Biochemist: A histidine sits in a loop amid the largely helical site on this target, a DUF2573 domain-containing protein from Paenibacillus. The binder is an antibody Fv, numbered sequentially along each chain.

The target sequence is: MTDNLSASFDALLEKYADLLTGHTDTATVEKVKMWALYNHMHKTMPNLTRHWNNANPEGKAAVRALFEEIKQMNEAHRANEGDEQ

The starting design is: VH: QVQLQESGPGLVKPSETLSLTCTVSGGSISNRQSSWIRQPPGKGLEWIGYIYPRIRTYYNPSLKSRVTISVDTAKNQFSLNLNSVTAADTAVYYCAREGRRRGSDGGTSRYLGVWGQGTPVTVSS VL: DIVMTQSPLSLPVTPGEPASMSCRSSQSVQLSDGRNFLDWYLQKPGQSPQLLIYLASNRASGVSDRFSGSGSGTNFTLKISRVEAEDVGVYYCMQNLEPPYTFGPGTKVDIK

Folding the sequences together gives this model.
């Protein structure tokens, strides 16, 4: 069986999203990916992300909403325990 | 322990809005997915959607243009609004509360752990 | 949408004997970590549905060990080792891997 970095990394991202947020649906995994990459780009190249924000006010608002959503999911996940048997 | 009870009118006229409320006792809705499911007479179950308070709502695409699910965390209630109803919307409507299981690897699984009794809604002139 | 199908749609049973029913999905409900996001619910006559099995094979709290679930990917089975009168009702499978979550059409279990 051929290992595919893309496929194995997608599985890693699914697990990361699961452990970070408690969700593994496709939309959540894509949001976690975007959140992580944007955060890295802003940390390492802030002029790029600031320029993009200034040119894309709808995009800036969407990123802000994304960060809030991930924050809320993470906080809820960390506060939750599984149901008792 | 945790109990859910649907409430709302049992008869709704065509083209109007169906509005239902689910009251949850014995557990907070703030950190749980709260779902609506319906069952037309003699037919199977259809998932309508859920609300995860302050995080997201998710609606079945078949109903998305007409449905809103909302929450009142102070009253520990969540609600369903379905606009522009027709006879096809006649069904028993159930609310349901997420149950969760955390695996040994830390992974989370979710299921519809607690259901209300269901409330019949008829859409008729 | 992931379409769920079930067979048989009607399953007459004799108390004390085993029963088996199947559920199939139009695409895999198995996540890359091996979990199968497939639940089974029982709706007894005049009642709301109740959870029997989650993640294909795990019995919910309080569910008799006469019930067992198995399968993976797209093909799943629910078995009752010895049918009792209170097992009468409609058994629904449901996938919850991807919204919209979808139910199968149900298998109606009746006493012969």
């Amino acid at each position: 069986m051929t290992d595919n970095l893309s496929a194995s990394f997608d599985a890693l991202l699914e697990k990361y999203a699961d452990l970070l947020t408690g969700h593994t649906d496709t939309a959540t995994v894509e949001k976690v990916k975007m959140w992580a990459l944007y955060n890295h780009m802003h940390k390492t190249m802030p002029n790029l992300t600031r320029h993009w924000n200034n040119a894309n006010p709808e995009g800036k608002a969407a990123v802000r909403a994304l960060f809030e959503e991930i924050k809320q999911m993470n906080e809820a996940h960390r506060a939750n325990e599984g149901d008792e048997q | 322990q945790v109990q859910l009870q649907e409430s709302g009118p049992g008869l709704v006229k065509p083209s109007e809005t169906l509005s239902l409320t689910c009251t949850v006792s014995g557990g907070s809705i703030s950190n749980r997915q709260s779902s609506w499911i319906r069952q037309p007479p003699g037919k199977g179950l259809e998932w309508i959607g859920y609300i995860y308070p302050r995080i997201r709502t998710y609606y079945n695409p078949s109903l998305k243009s007409r449905v809103t699910i909302s929450v009142d965390t102070a009253k520990n209630q969540f609600s369903l609004n379905l606009n522009s109803v027709t006879a096809a919307d006649t069904a028993v409507y159930y609310c349901a509360r997420e149950g969760r299981r955390r695996g040994s690897d830390g992974g989370t699984s979710r299921y519809l752990g607690v259901w209300g009794q269901g409330t019949p809604v008829t859409v008729s002139s | 949408d992931i379409v769920m199908t079930q067979s048989p749609l009607s399953l007459p049973v004799t108390p004390g004997e085993p029963a088996s029913m199947s559920c199939r999905s139009s695409q895999s409900v198995q996540l890359s970590d091996g979990r199968n996001f497939l639940d089974w619910y029982l709706q007894k006559p005049g009642q709301s549905p109740q959870l029997l099995i989650y993640l294909a094979s795990n019995r919910a709290s309080g569910v008799s060990d006469r019930f067992s679930g198995s399968g993976s990917g797209t093909n799943f089975t629910l078995k009752i080792s010895r049918v009792e009168a209170e097992d009468v009702g409609v058994y629904y499978c449901m996938q919850n891997l991807e919204p919209p979550y979808t139910f199968g059409p149900g298998t109606k279990v009746d006493i012969k």

How do they meet?

Structural biologist: That histidine, His23, touches VH Gln33, VH Tyr52 and VH Arg110. I mark antibody residues VH or VL, so unmarked ones are the target's. The VH loops also reach the helix carrying Gln72 and Asn80, while VL lies against Glu14, Lys15 and Asp18. Every structure here is modelled, and every verdict on binding is a prediction from scoring that model, not a measurement.

Biochemist: What happens with VH R101P + VL L31D?

Structural biologist: VH Arg101 grazes Gln85, and VL Leu31 rests against Glu14 and Thr24. The mutant is predicted to bind far worse and has no reliable pose. An aspartate beside Glu14 may be repelled, and proline may distort CDR-H3, but their effects can't be separated.

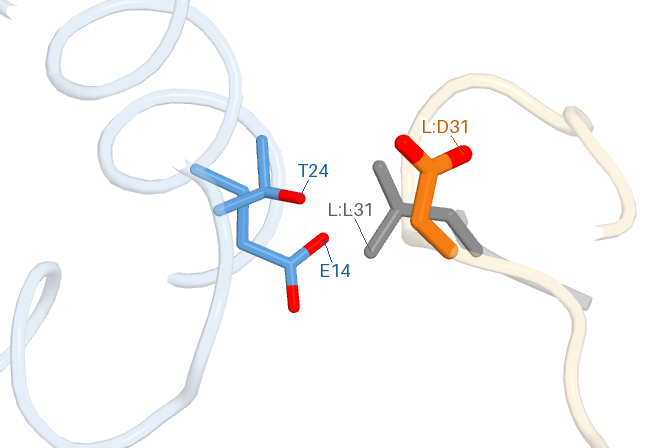
VL L31D is overlaid on the earlier pose near Glu14 and Thr24, with the old side chain gray, the new one orange and target residues blue. Here and below, any dashes link polar atoms that lie close in one sampled model; the description keeps to bonds found in a majority of the models.

Biochemist: And VL D33E + VL S61G?

Structural biologist: VL Asp33 forms a salt bridge with Lys15, close to the like-charged Asp18, while VL Ser61 has no stable contact. The predicted effect is strongly negative, and the antibody can't be placed with confidence. Perhaps the longer acid fits poorly between those charges, though the glycine could also contribute.

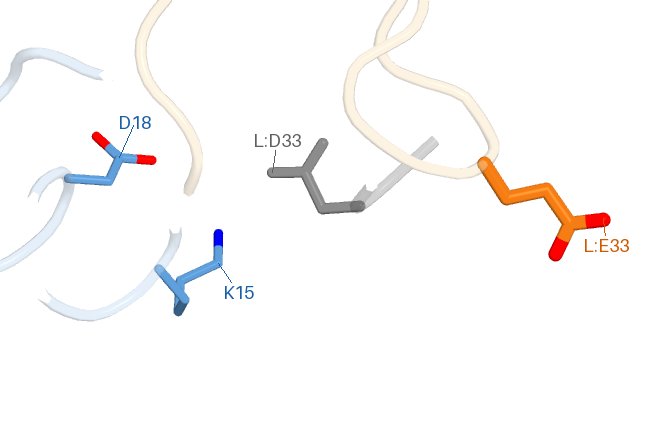
VL D33E is overlaid on the earlier pose beside Lys15 and Asp18.

Biochemist: What about VH E98L alone?

Structural biologist: VH Glu98, in CDR-H3, makes no lasting contact with the target. The mutant is inferior by the score. Leucine makes none either, but hydrogen bonds from VH Arg100 to Asn80 and VH Arg110 to Gly22 disappear, even as VH Arg102 gains His77. The glutamate may help organize the loop.

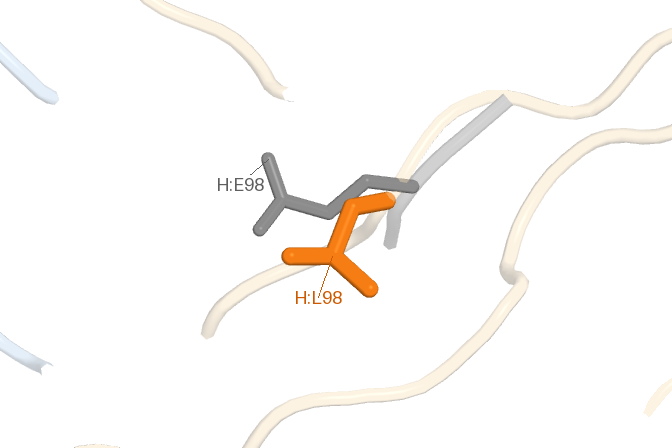
VH E98L is shown with no target residue near enough to draw.

Biochemist: How does VH R110Y fare?

Structural biologist: VH Arg110 hydrogen-bonds to the Gly22 backbone and to His23, and lies against that histidine. Tyrosine is predicted to bind worse. It covers both residues and keeps the backbone bond, but the His23 bond goes, as does the one from VH Arg100 to Asn80. A new bond from VH Tyr111 to the Glu84 backbone apparently can't compensate.

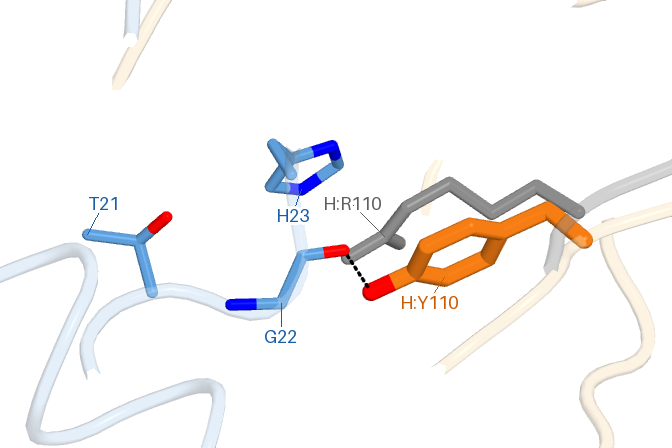
VH R110Y is shown with Thr21, Gly22 and His23.

Biochemist: What does VH R100S + VH R110E do?

Structural biologist: VH Arg100 leans on Asn80 and hydrogen-bonds to it, while VH Arg110 holds Gly22 and His23. This mutant is far inferior by the score, with no trustworthy pose. Removing two positive charges and adding a negative one probably suits this acidic surface badly.

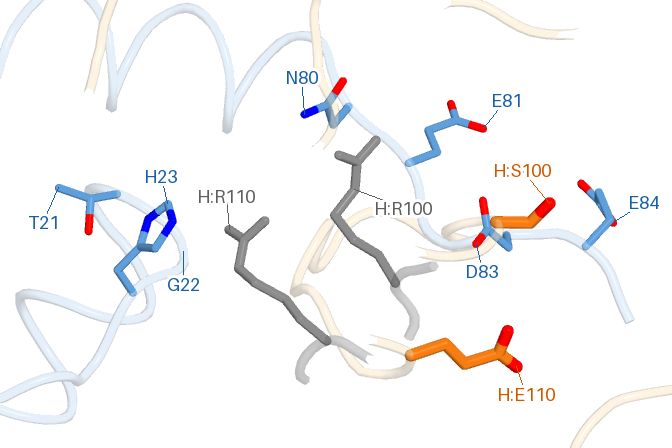
VH R100S + VH R110E is overlaid on the earlier pose near Gly22, His23 and Asn80.

Biochemist: And VH R32K?

Structural biologist: VH Arg32, in CDR-H1, makes a salt bridge with Asp83. The mutant is predicted to bind better and becomes the baseline. Lysine gives up that bridge and hydrogen-bonds to Asn80. A partner in the helix may be worth more than one in the presumably mobile tail.

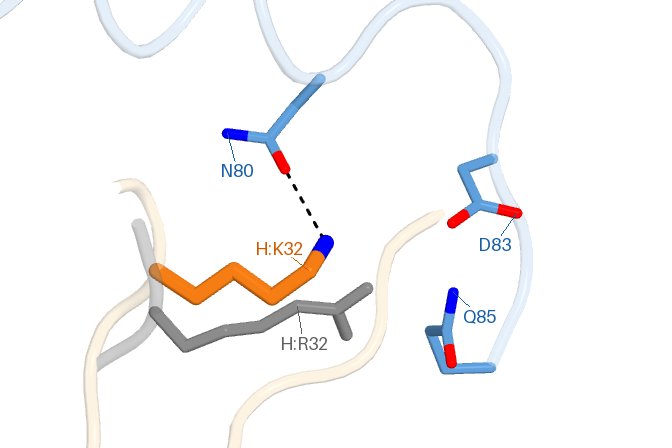
VH R32K is shown with Asn80, Asp83 and Gln85.

Biochemist: On that baseline, what of VH R54A + VH G106R?

Structural biologist: VH Arg54 hydrogen-bonds to Gln72, and VH Gly106 just brushes Leu19. The predicted effect is large and negative. Alanine hardly reaches Gln72, and although VH Arg106 makes a backbone hydrogen bond to Lys15, VH Thr108 no longer rests on Gly22. Either the lost Gln72 bond or a reshaped CDR-H3 could be responsible.

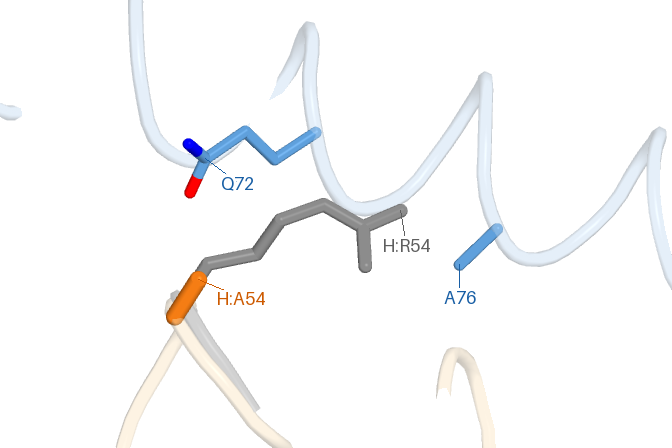
VH R54A is shown with Gln72 and Ala76.

Biochemist: What comes of VH Y111E?

Structural biologist: VH Tyr111 only skims Glu84 and Gln85. With glutamate there, the antibody is predicted to bind much worse, and no dependable pose emerges. The acidic tail may repel the new charge, or the ring may support CDR-H3.

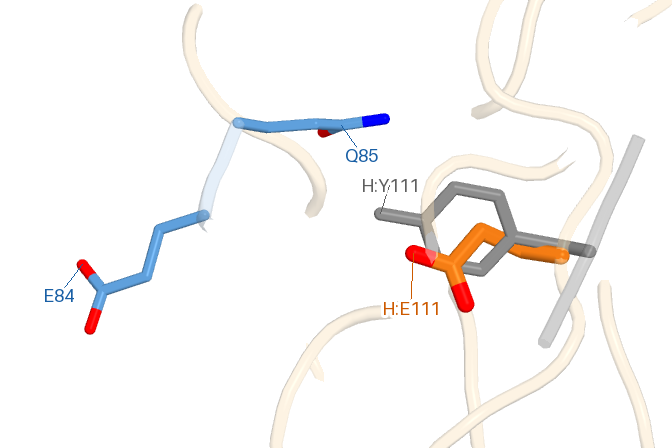
VH Y111E is shown with Glu84 and Gln85.

Biochemist: How about VH N31Y + VH I55D?

Structural biologist: VH Asn31 sits against Ala76 and Ala79, with a backbone hydrogen bond to Asn80, and VH Ile55 covers Gln72 and Met73. By the score, the pair is inferior. Tyrosine preserves the asparagine's contacts, whereas aspartate leaves Met73 and scarcely meets Gln72. VH Arg54 also loses its bond to Gln72. I suspect the lost hydrophobic packing, though neither substitution appears alone.

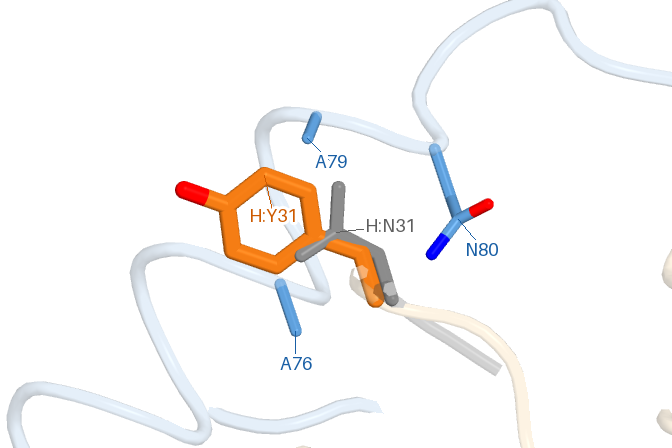
VH N31Y is shown with Ala76, Ala79 and Asn80.

Biochemist: And VH R54Y + VH R110K?

Structural biologist: VH Arg54 bonds to Gln72, and VH Arg110 to Gly22 and His23. The predicted effect is negative. Tyrosine merely grazes Gln72, while lysine keeps both hydrogen bonds but no longer lies against His23. Arginine's flat guanidinium group may suit that ring better, although the lost Gln72 bond could matter as much.

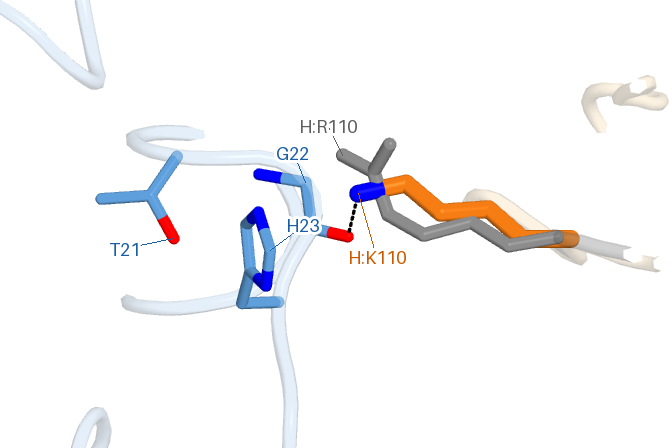
VH R110K is shown with Thr21, Gly22 and His23.

Biochemist: What happens with VH R100L + VL F37N?

Structural biologist: In this baseline VH Arg100 simply rests on Asn80, and VL Phe37 lightly touches Thr24. The mutant is superior by the score, so both substitutions join VH R32K in the baseline. Leucine still meets Asn80, and its backbone hydrogen-bonds to that of Glu84. VL Asn37 stays marginal to Thr24. Elsewhere, VH Arg56 gains a salt bridge to Asp25, and VL Ser32 a backbone bond to Glu14. The loops may settle more snugly, but I can't credit either substitution alone.

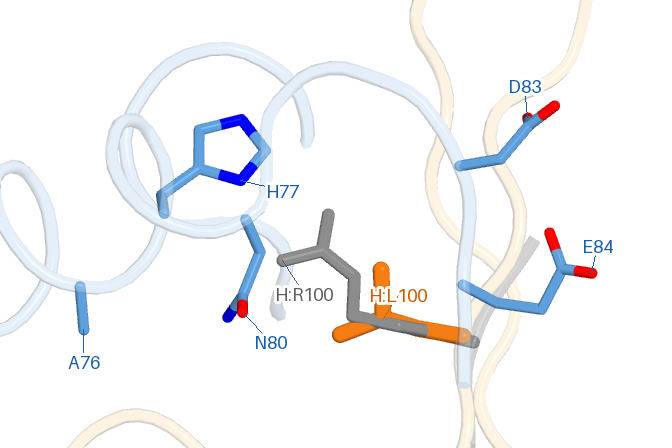
VH R100L is shown with His77, Asn80 and Glu84.

Biochemist: From there, what does VH L100S + VH R110H do?

Structural biologist: VH Leu100 has those Asn80 and Glu84 contacts, and VH Arg110 still holds Gly22 and His23. The pair is predicted to bind worse. Serine only brushes Asp83. The new histidine keeps the Gly22 bond and touches His23 without hydrogen-bonding to it, and VH Arg102 loses contacts with His77. Both replacements may be too short for their roles.

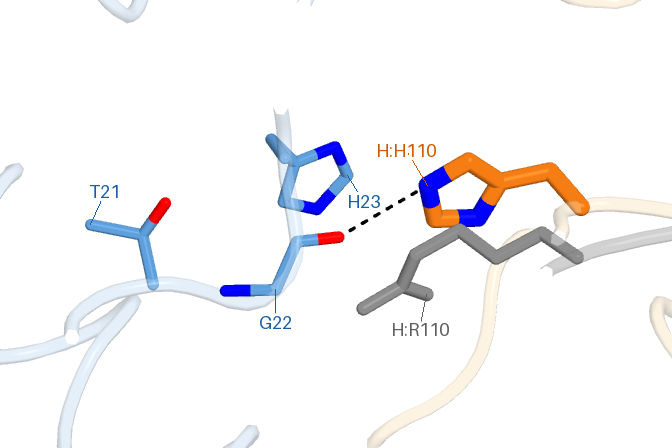
VH R110H is shown with Thr21, Gly22 and His23.

Biochemist: What about VH R56K + VH G106Y?

Structural biologist: VH Arg56, though near the like-charged Lys31, bridges to Asp25 and Glu69, hydrogen-bonds to Thr28 and lies on Met73. VH Gly106 grazes Leu19. The predicted effect is strongly negative. Lysine retains only the Thr28 bond, tyrosine finds no steady partner, and VH Tyr52 loses its His23 bond and Met73 packing. The missing salt bridges look costly, but this pair can't establish that.

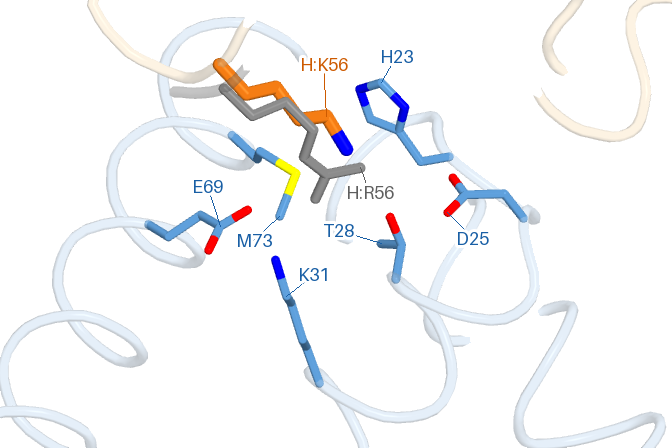
VH R56K is shown with Asp25, Thr28, Glu69 and Met73.

Biochemist: And VH G106Y by itself?

Structural biologist: Again the glycine starts with just that light touch on Leu19. The mutant is predicted to bind far worse. Tyrosine skims Lys15, VH Tyr52 loses the same contacts, and VH Leu100 comes off Asn80. This substitution could therefore explain the previous result, leaving the lysine's cost unknown. CDR-H3 probably needs glycine's small size or backbone freedom here, which also fits the mutant containing VH G106R.

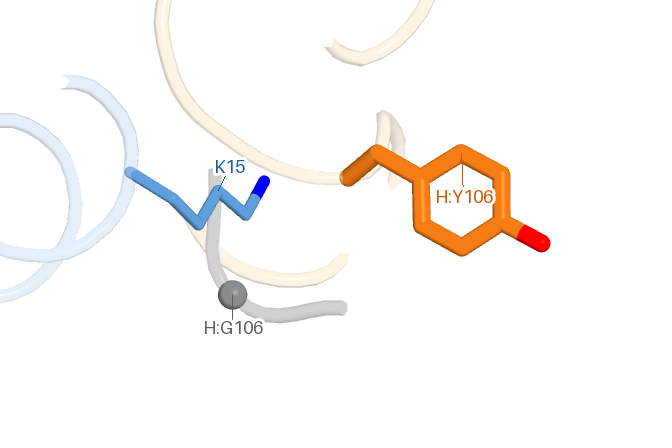
VH G106Y is shown near Lys15, with the earlier binder overlaid on the new pose.

Biochemist: How does VH Y52G + VH R110P come out?

Structural biologist: VH Tyr52 hydrogen-bonds to His23 and nestles against it, Met73 and Ala76, while VH Arg110 engages His23 and Gly22. The mutant is far inferior by the score, and its placement is too uncertain to read contacts from. Stripping both side chains from around His23 likely undermines the site, and proline may also strain the loop.

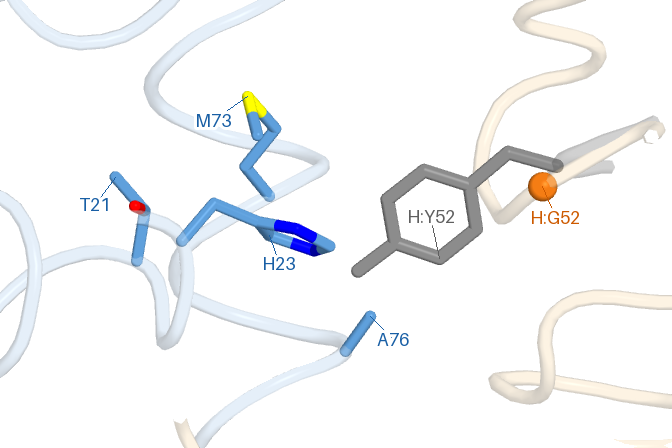
VH Y52G is overlaid on the earlier pose near His23, Met73 and Ala76.

Biochemist: And VH Y52V + VH I55E?

Structural biologist: VH Tyr52 spans His23, Met73 and Ala76, with VH Ile55 alongside on Gln72 and Met73. The predicted effect is negative. Valine makes no consistent contact, while glutamate hydrogen-bonds to His23 and keeps Met73. VH Arg56 loses Glu69 and Met73, and VH Arg110 its His23 bond. The glutamate seems an incomplete substitute for the missing ring, though the two effects are entangled.

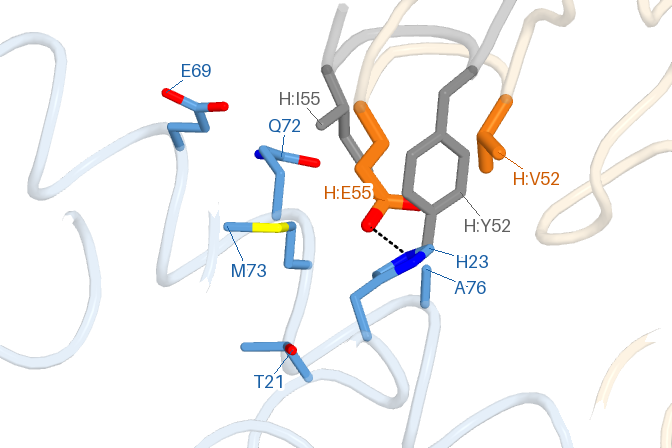
VH Y52V + VH I55E is shown with His23, Gln72, Met73 and Ala76.

Biochemist: What does VH R102K do?

Structural biologist: VH Arg102 hydrogen-bonds to the side chain and backbone of His77 and lies against it and Glu81. Predicted binding is about unchanged, so the baseline keeps arginine. Lysine trades those contacts for a salt bridge with Glu81, plausibly an even exchange, although VH Arg56 also slips off Met73.

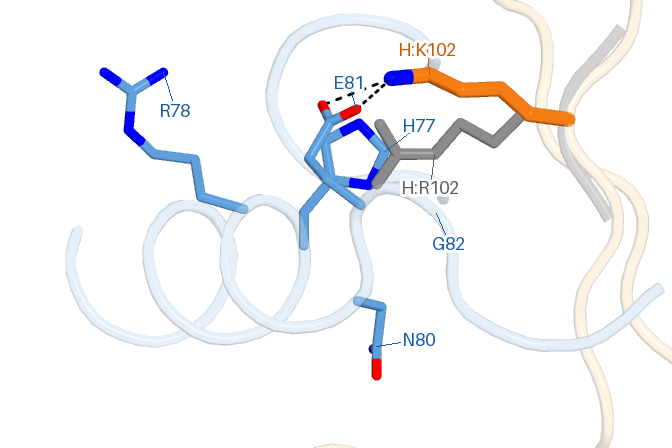
VH R102K is shown with His77 and Glu81.

Biochemist: Which design comes out best overall?

Structural biologist: It is VH R32K + VH R100L + VL F37N, which is predicted to bind better than the start and has a confidently modelled interface.

Its sequence is: VH: QVQLQESGPGLVKPSETLSLTCTVSGGSISNKQSSWIRQPPGKGLEWIGYIYPRIRTYYNPSLKSRVTISVDTAKNQFSLNLNSVTAADTAVYYCAREGLRRGSDGGTSRYLGVWGQGTPVTVSS VL: DIVMTQSPLSLPVTPGEPASMSCRSSQSVQLSDGRNNLDWYLQKPGQSPQLLIYLASNRASGVSDRFSGSGSGTNFTLKISRVEAEDVGVYYCMQNLEPPYTFGPGTKVDIK

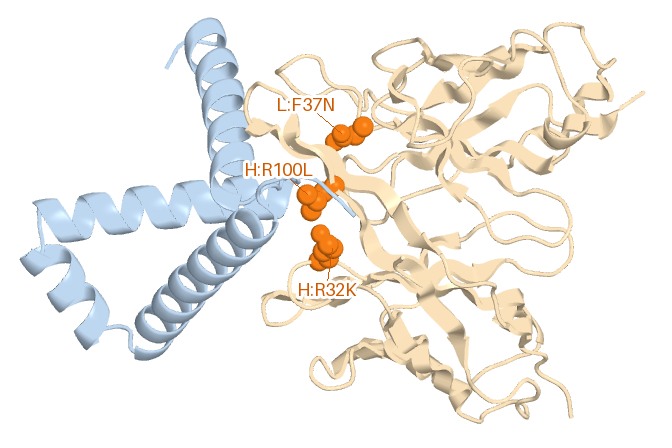
The whole final complex shows the target in pale blue, the binder in pale orange and the side chains that differ from the start as orange spheres.

Biochemist: So what does this target want from a binder?

Structural biologist: The predictions favor side chains that both pack and hydrogen-bond at His23, namely VH Tyr52 and VH Arg110. Along the helix they favor hydrophobic VH Ile55 on Met73, VH Arg54 at Gln72 and VH Arg56 between Asp25 and Glu69, though that evidence comes from paired substitutions. Near Asn80 they favor VH Lys32, and VH Leu100 when accompanied by VL Asn37. VH position 102 accepts either arginine or lysine. In the model, VH Asp105 and VL Asp33 complement Lys15, and VL Arg35 complements Asp18.

They argue against adding acids near the target's acidic patches or trimming the side chains around His23. They also favor keeping VH Glu98, VH Gly106 and VH Tyr111, which make little or no contact with the target but may hold CDR-H3 in shape.